# Minibinder design against a TfoX N-terminal domain-containing protein

The target was a bacterial TfoX N-terminal domain-containing protein.

Target sequence: MATREATIEFILDQLAGLPVRARQMFGEYALYCDEKVVALVCDDRLYVKMTKAGKEYVGENYREGRAYAGAKPSMSIGGDLIEDREWFSGLIALTADALPAPKVKKRRIKKVQT

Starting binder sequence: HLSEKEIEEKQKRMMELAEMIALGEYSGRSEEELFEEFKRILNELEEPFKRNLKLIKEFAMAVFMRLDELEEGEATEKIYEILTEMYKELSQ

Here is the predicted structure of the unmutated complex.
């Protein structure tokens, strides 16, 4: 249905030591770390992007989830794990490091093609 | 009155247009022409989206995540703005 503002505020607070921000999306949120989308928050649930390193980090706590119908598999991270500030921040930072670098505006100069 | 199949075909075409814009693959048309086709099809889907706001929400999230995979930030922002405007109108 939607994600409460209190939910995303709590998540951001747990990640206060990292360069994170949230973007509201149709009543849900995209979570960025280092300007990379690392997770979606949908229906008050956190879905962290799947990476090889992240799946190994989560280990036995791994729970597959999908943020919306038809989404790629992601890691559903429960509130108990989010409350572990150091562990949760580790997961988010590691996920950001495993994802491609933020896209540079390479077309800004080359948009005009003659 | 669009059928489920027609709705799916239009959503598929919109995804293709978004990808074309993000990849710079205009097929002899201007970027503006591709955006105009995208907006036109979106308007054709207004009634089914009004009946089912979950449908536009899930579609918009799929488009956003697909464009994020292509790493095209400028196209992502413009397309996101277009979809957000429709959603806001429908959710009043």
């Amino acid at each position: 249905m939607a994600t409460r503002e209190a939910t995303i505020e709590f998540i951001l607070d747990q990640l206060a030591g990292l360069p994170v921000r949230a973007r509201q999306m149709f009543g849900e949120y995209a979570l960025y770390c280092d300007e990379k989308v690392v997770a979606l928050v949908c229906d008050d649930r956190l879905y962290v992007k799947m990476t090889k390193a992240g799946k190994e980090y989560v280990g036995e706590n791994y729970r597959e989830g999908r943020a919306y119908a038809g989404a790629k598999p992601s890691m559903s991270i429960g509130g108990d794990l989010i409350e572990d500030r150091e562990w949760f921040s580790g997961l988010i930072a590691l996920t950001a490091d495993a994802l491609p670098a933020p896209k540079v505006k390479k077309r800004r100069i080359k948009k005009v093609q003659t | 009155h669009l059928s489920e199949k027609e709705i799916e075909e239009k959503q598929k075409r919109m995804m293709e247009l978004a990808e074309m814009i993000a990849l710079g693959e205009y097929s002899g048309r201007s970027e503006e022409e591709l955006f105009e086709e995208f907006k036109r099809i979106l308007n054709e889907l207004e009634e089914p989206f009004k009946r089912n706001l979950k449908l536009i929400k899930e579609f918009a999230m799929a488009v956003f995540m697909r464009l994020d995979e292509l790493e095209e930030g400028e196209a992502t922002e413009k397309i996101y703005e277009i979809l957000t405007e429709m959603y806001k109108e429908l959710s009043q």

All structures here were computed, so every effect on binding is a prediction rather than a measurement.

## The outer helices and the surface around target Phe26 and Tyr68

The first step made the binder replacements Met14Leu in helix 1 and Leu90Ile in helix 4, at sites with no consistent target contact. The variant ranked level with the start, which remained the running best. Neither new side chain engaged the target, which probably explains the indifference, although binder Glu69 gained a backbone hydrogen bond to target Lys103.

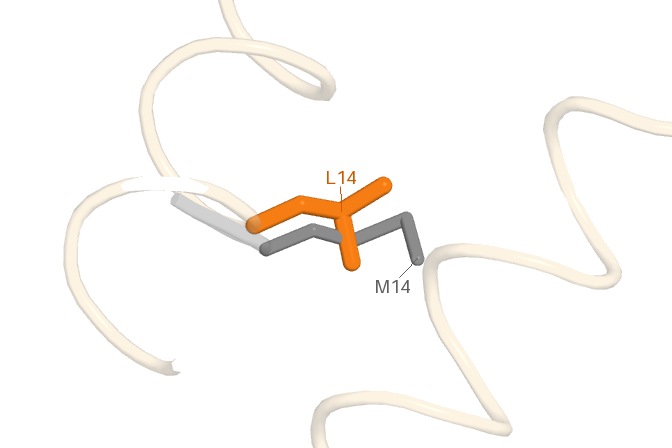
Met14Leu, with the old side chain gray and the new one orange; target residues, blue in close-ups, are too distant to appear here. These views use one predicted model apiece and draw its polar contacts as dashes; the text counts only contacts that most of the models share.

Ala62Ile altered a helix 3 residue resting on target Tyr68, and Leu83Ile a helix 4 residue grazing target Phe26. The calculation disfavored the pair. Ile62 still met target Tyr68, but the binder shifted, and its Thr84 reached target Phe26 in place of residue 83. Either β-branched side chain may have fitted its helix poorly.

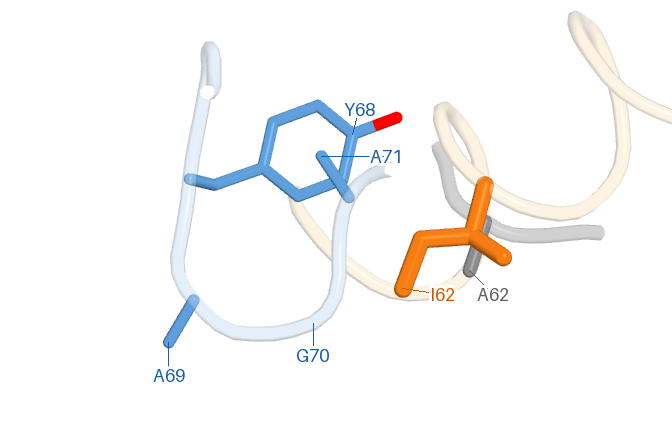
Ala62Ile beside target Tyr68 and Ala69.

Next came Glu72Val, at a binder loop site with no lasting contact, and Tyr80Ile in helix 4. The tyrosine had lain against target Arg23, Met25 and Phe26 and hydrogen-bonded to the backbone of target Gln24. This variant ranked far higher and became the running best. In a shifted pose, Val72 brushed target Lys103 and Val104, and Ile80 brushed target Arg23 and Phe26. Such light contacts do not explain the gain, though a smaller residue 80 may have let the binder settle better.

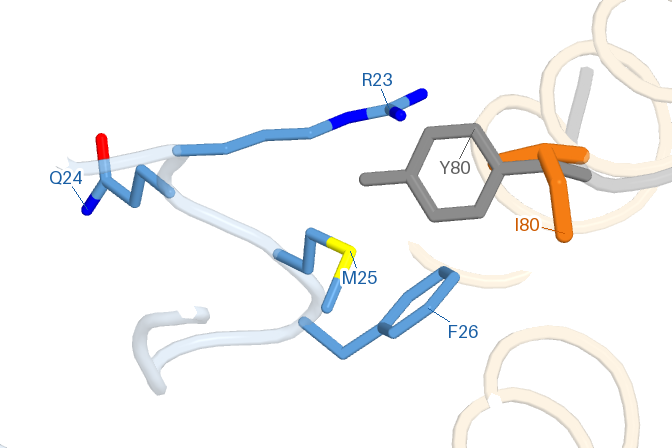
Tyr80Ile with target Arg23, Gln24, Met25 and Phe26.

Lys57Leu and Ala60Leu changed helix 3 residues that both touched target Phe26. The lysine also formed a salt bridge with target Glu28 and a hydrogen bond to the backbone of target Met1. Together they were predicted to impair binding severely. The binder could not be placed reliably, leaving the new contacts unknown. One possibility is that leucine was too large for the space at position 60.

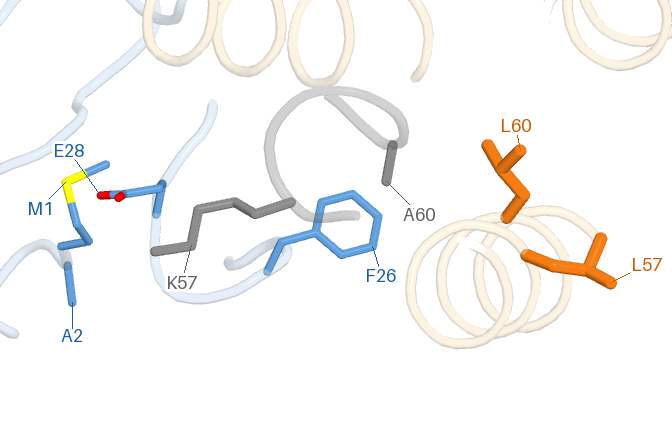
Lys57Leu and Ala60Leu, laid onto the earlier pose, near target Met1, Phe26 and Glu28.

Lys57Val replaced the same lysine, alongside Leu23Phe at a helix 1 site without a regular target partner. The ranking hardly moved, and neither was kept. Val57 retained only the contact with target Phe26, which binder Met61 now also reached, while Phe23 made a backbone hydrogen bond to target Arg108. The lysine's salt bridge thus seemed dispensable, at least with these added contacts.

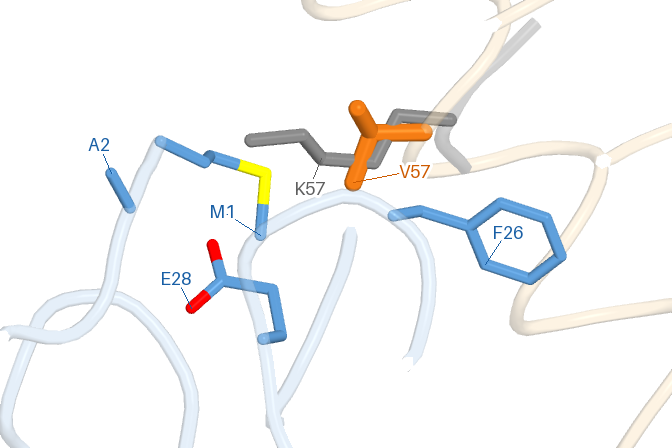
Lys57Val facing target Met1, Phe26 and Glu28.

## The binder loops and the rim of the interface

Asp68Asn neutralized a binder residue that leaned on target Val37 and paired with target Lys49. With it, Val72Ile enlarged the loop residue skimming target Lys103 and Val104. The result scored on a par with the running best and was set aside. Asn68 lost the salt bridge, while the main chain of Ile72 hydrogen-bonded to that of target Lys103 and Lys105. Loss and gain may have canceled.

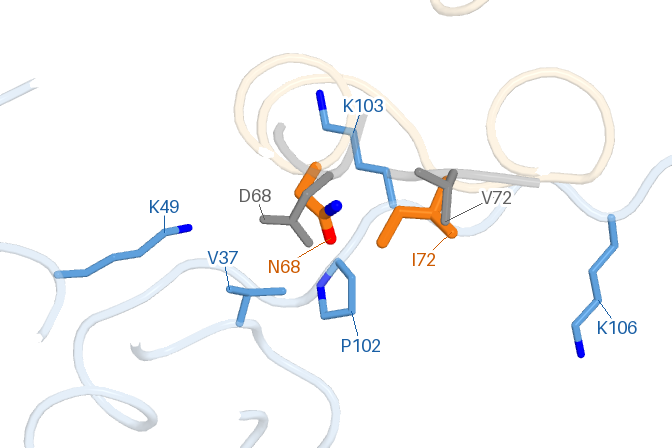
Val72Ile and Asp68Asn with target Val37, Lys49 and Lys103.

Ala22Arg changed a helix 1 site that had not engaged the target, and Glu69Arg reversed a charge paired with target Lys72. The calculation strongly disfavored this step. The pose moved, the salt bridge disappeared, and Arg22 and Arg69 only grazed target Lys105 and Pro100, respectively. Extra positive charge probably suited this lysine-rich region poorly.

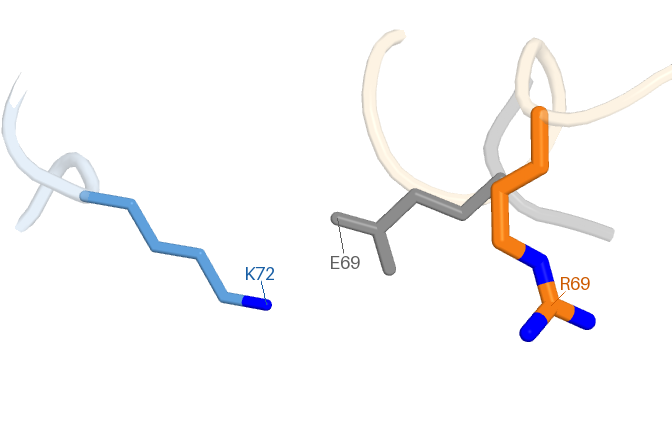
Glu69Arg next to target Lys72.

Ser27Asn, at a loop site clear of the target, accompanied Tyr87Leu in helix 4. The tyrosine had rested on target Phe26 and hydrogen-bonded to its backbone. Predicted binding was essentially unchanged, so the running best stood. Asn27 stayed clear, while Leu87 kept the nonpolar contact, and a shift brought binder Met61 and Ile80 against the same ring. Covering it apparently mattered more than the hydrogen bond.

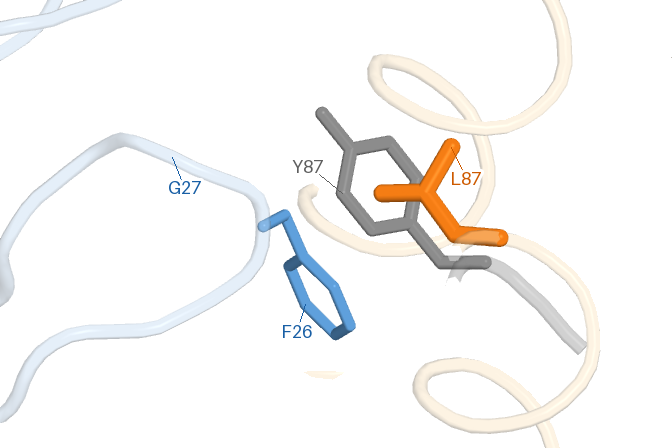
Tyr87Leu beside target Phe26 and Gly27.

## Helices 3 and 4 over the target's hydrophobic patch

Glu58Met replaced a binder residue lying against target Tyr68 and Ala69, and Met61Asp one nestled among target Met25, Glu28, Leu40 and Tyr68. The variant scored far below the running best. No dependable complex emerged. A likely cause was the carboxylate at position 61, which would have to shed water in a largely nonpolar site beside target Glu28, although the two replacements were not separated.

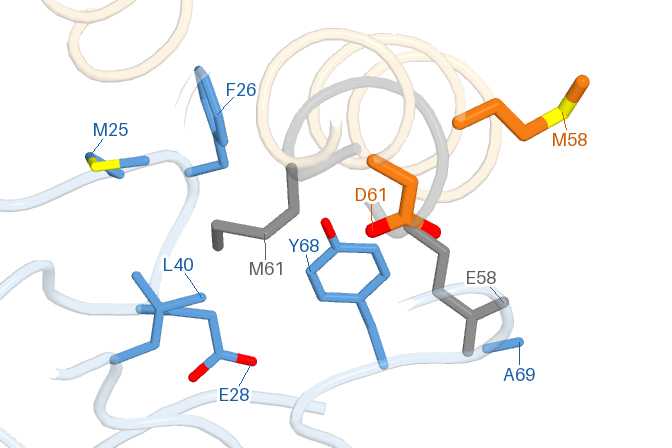
Met61Asp and Glu58Met among target Met25, Glu28, Leu40, Tyr68 and Ala69.

Two charge reversals followed: Lys54Glu, where the lysine touched target Met1, and Glu89Lys, at a site without a target partner. The calculation had no clear preference, and both were dropped. Glu54 hydrogen-bonded to the backbone of target Met1, and Lys89 stayed out of the interface. These peripheral sites seemed to tolerate either charge.

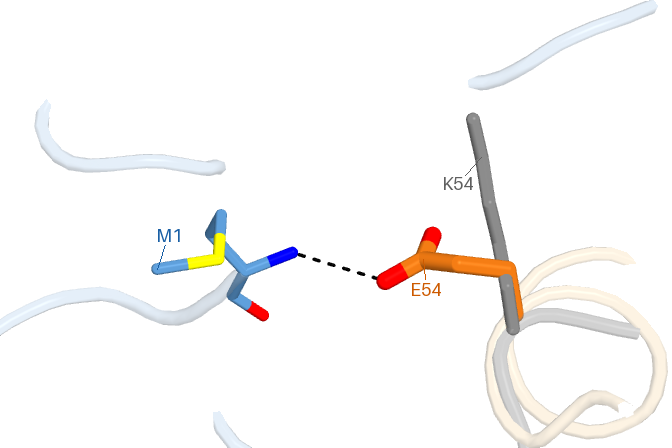
Lys54Glu near target Met1.

Glu58Tyr and Ala62Trp introduced aromatic rings where both old residues had met target Tyr68, and the glutamate target Ala69 as well. This design ranked much lower. Tyr58 kept the same partners, but Trp62 made only glancing contact, and the displaced binder lost the contact between its Lys54 and target Met1. The added bulk may have pushed helix 3 out of position.

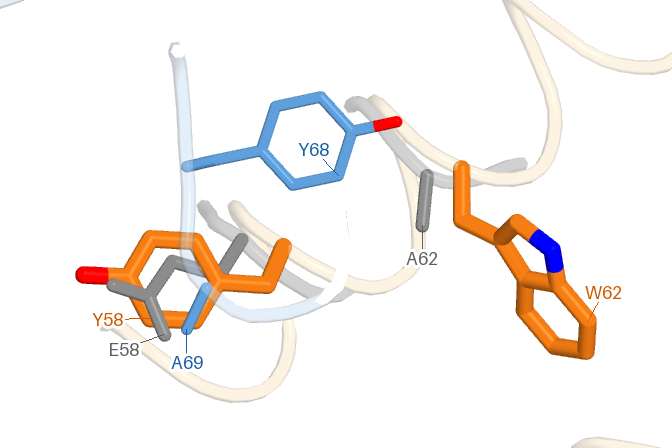
Glu58Tyr and Ala62Trp at target Tyr68 and Ala69.

Lys57Phe exchanged the lysine that contacted target Met1, Phe26 and Glu28, while Leu83Ile revisited a leucine now seated against target Phe26. The combination was predicted to impair binding. Phe57 touched the lysine's partners without its polar bonds, and Ile83 lost target Phe26 as the pose shifted. The earlier step containing Leu83Ile had behaved similarly, casting suspicion on that replacement without isolating it.

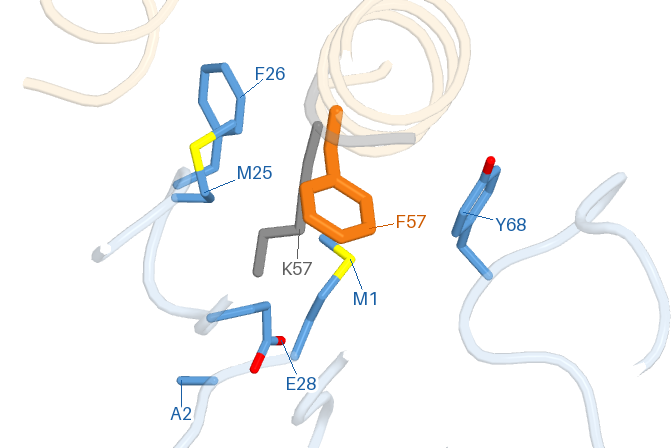
Lys57Phe with target Met1, Phe26 and Glu28.

Met61Gln put an amide where methionine had reached target Met25, Glu28, Leu40 and Tyr68, and Leu83Phe enlarged a neighbor of target Phe26. The pair was heavily disfavored by the calculation. Phe83 maintained its contact, whereas Gln61 held only target Tyr68. Lost nonpolar packing at position 61 was a plausible cause, though crowding by Phe83 could have contributed.

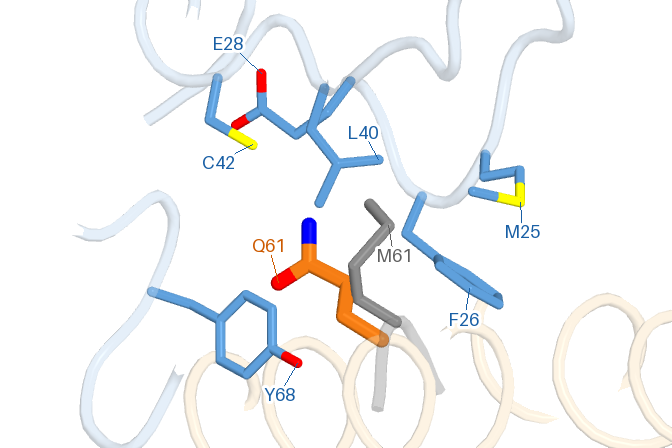
Met61Gln amid target Met25, Glu28, Leu40 and Tyr68.

Lys57Ala and Tyr87Gly trimmed binder residues that flanked target Phe26 and hydrogen-bonded to the target backbone, the lysine also pairing with target Glu28. The design ranked far lower. Ala57 scarcely reached the ring and Gly87 lost contact. Uncovering target Phe26 was probably costly, and glycine may also have loosened helix 4.

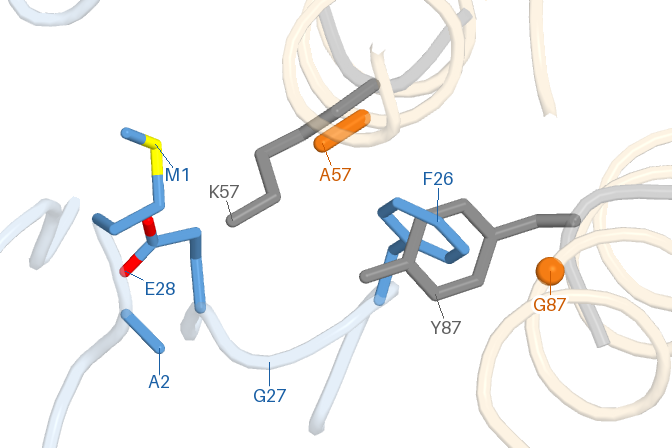
Lys57Ala and Tyr87Gly around target Met1, Phe26, Gly27 and Glu28.

Met61Phe changed the methionine amid target Met25, Glu28, Leu40 and Tyr68, and Thr84Asp a threonine lightly touching target Phe26. The calculation favored this variant, making it the running best. In an adjusted pose, Phe61 kept the methionine's partners and added target Phe26 and Cys42. Asp84 lay against target Phe26 and hydrogen-bonded to its backbone. Fuller occupation of the hydrophobic patch, the new polar bond, or both could account for the gain.

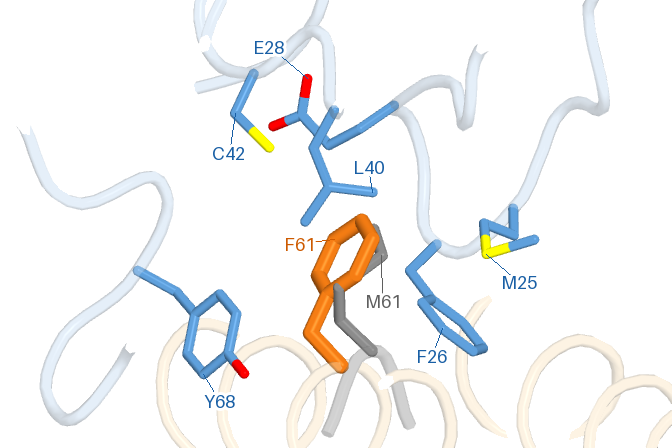
Met61Phe among target Met25, Phe26, Glu28, Leu40, Cys42 and Tyr68.

## Helix 3, its adjoining loop and the target's sheet

Lys57Gly removed the side chain bonded to target Met1 and Glu28, while Asp68Tyr replaced the partner of target Val37 and Lys49. A large loss of binding was predicted. As the binder shifted, Gly57 merely brushed target Phe26, and Tyr68 rested on target Val37 and hydrogen-bonded to its backbone. Each salt bridge had been lost before with little net effect, so the cause may have been their joint loss, glycine's flexibility or tyrosine's bulk.

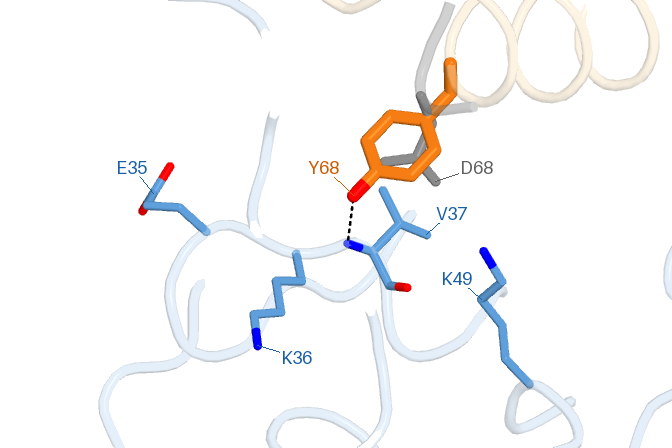
Asp68Tyr near target Glu35, Lys36, Val37 and Lys49.

Ala62Gly shortened a residue now only grazing target Tyr68, and Glu71Val changed a loop residue lying against target Pro100 and Lys103. The variant scored above the running best and took its place. Gly62 remained a marginal contact, and Val71 settled against target Lys103 and Lys105. Binder Val72 formed main-chain hydrogen bonds with those lysines and touched target Val104. Valine's preference for extended conformations may have encouraged this strand-like pairing, though the glycine could also have contributed.

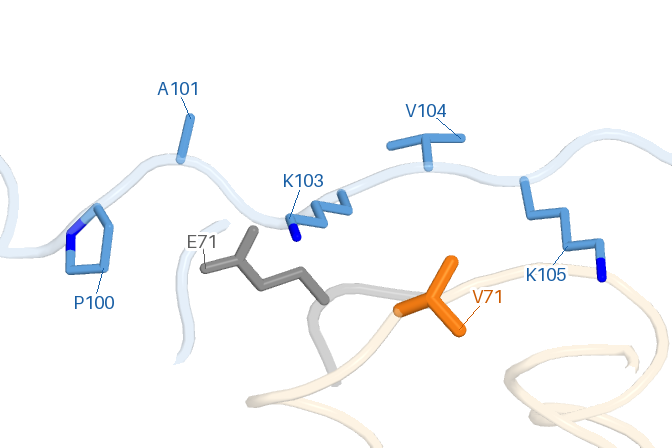
Glu71Val alongside target Pro100, Lys103, Val104 and Lys105.

Phe61Tyr added a hydroxyl to the ring surrounded by target Met25, Phe26, Glu28, Leu40, Cys42 and Tyr68. Ile80Tyr restored the starting residue where isoleucine met target Phe26. The pair ranked lower and was not kept. Tyr61 hydrogen-bonded to the backbone of target Met25 but lost target Cys42, Tyr80 made only faint contacts, and binder Val72 left target Val104. Burying the hydroxyl may have cost more than its bond returned, or tyrosine may have been too bulky at position 80.

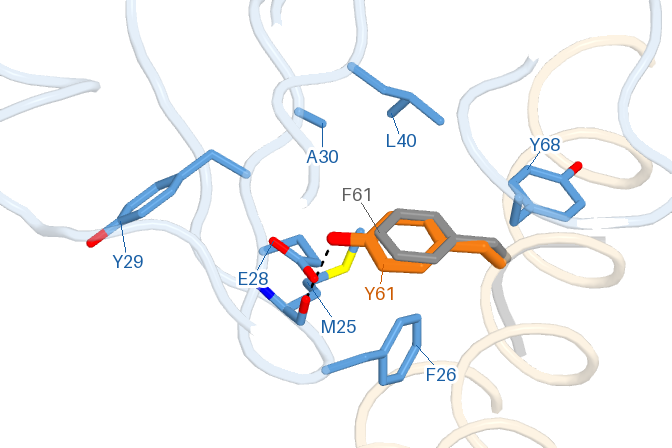
Phe61Tyr with target Met25, Phe26, Glu28, Leu40 and Tyr68.

## The whole interface

The best design overall carried Met61Phe, Ala62Gly, Glu71Val, Glu72Val, Tyr80Ile and Thr84Asp, and ranked far higher than the start.

Final binder sequence: HLSEKEIEEKQKRMMELAEMIALGEYSGRSEEELFEEFKRILNELEEPFKRNLKLIKEFAFGVFMRLDELVVGEATEKIIEILDEMYKELSQ

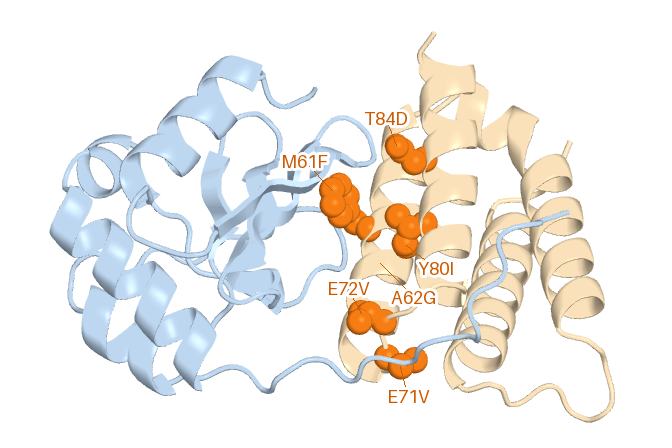
The final complex, with the target pale blue, the binder pale orange and side chains that differ from the start as orange spheres.

Because replacements came in pairs, preferences at single positions remain inferences. The predictions favored a nonpolar center on helix 3, with Phe61 filling the patch around target Met25, Leu40, Cys42 and Tyr68. Binder Phe64 and Met65, never varied, extended that surface. They also favored enclosing target Phe26 with binder Lys57, a small Ala60, aliphatic Ile80 and Leu83, hydrogen-bonding Asp84, and tyrosine or leucine at 87.

At the rim, the predictions favored valines at binder positions 71 and 72, running alongside target Lys103 to Lys105. The best design also kept acidic Asp68, Glu69 and Glu77 opposite target Lys49, Lys72 and Arg23, respectively, although asparagine at 68 was tolerated, as was valine at 57.

The predictions argued against polar or charged side chains at binder position 61, added bulk at 60 or 62, replacing Leu83, arginines facing the target's lysines, and cutting residues 57 and 87 down to alanine or glycine.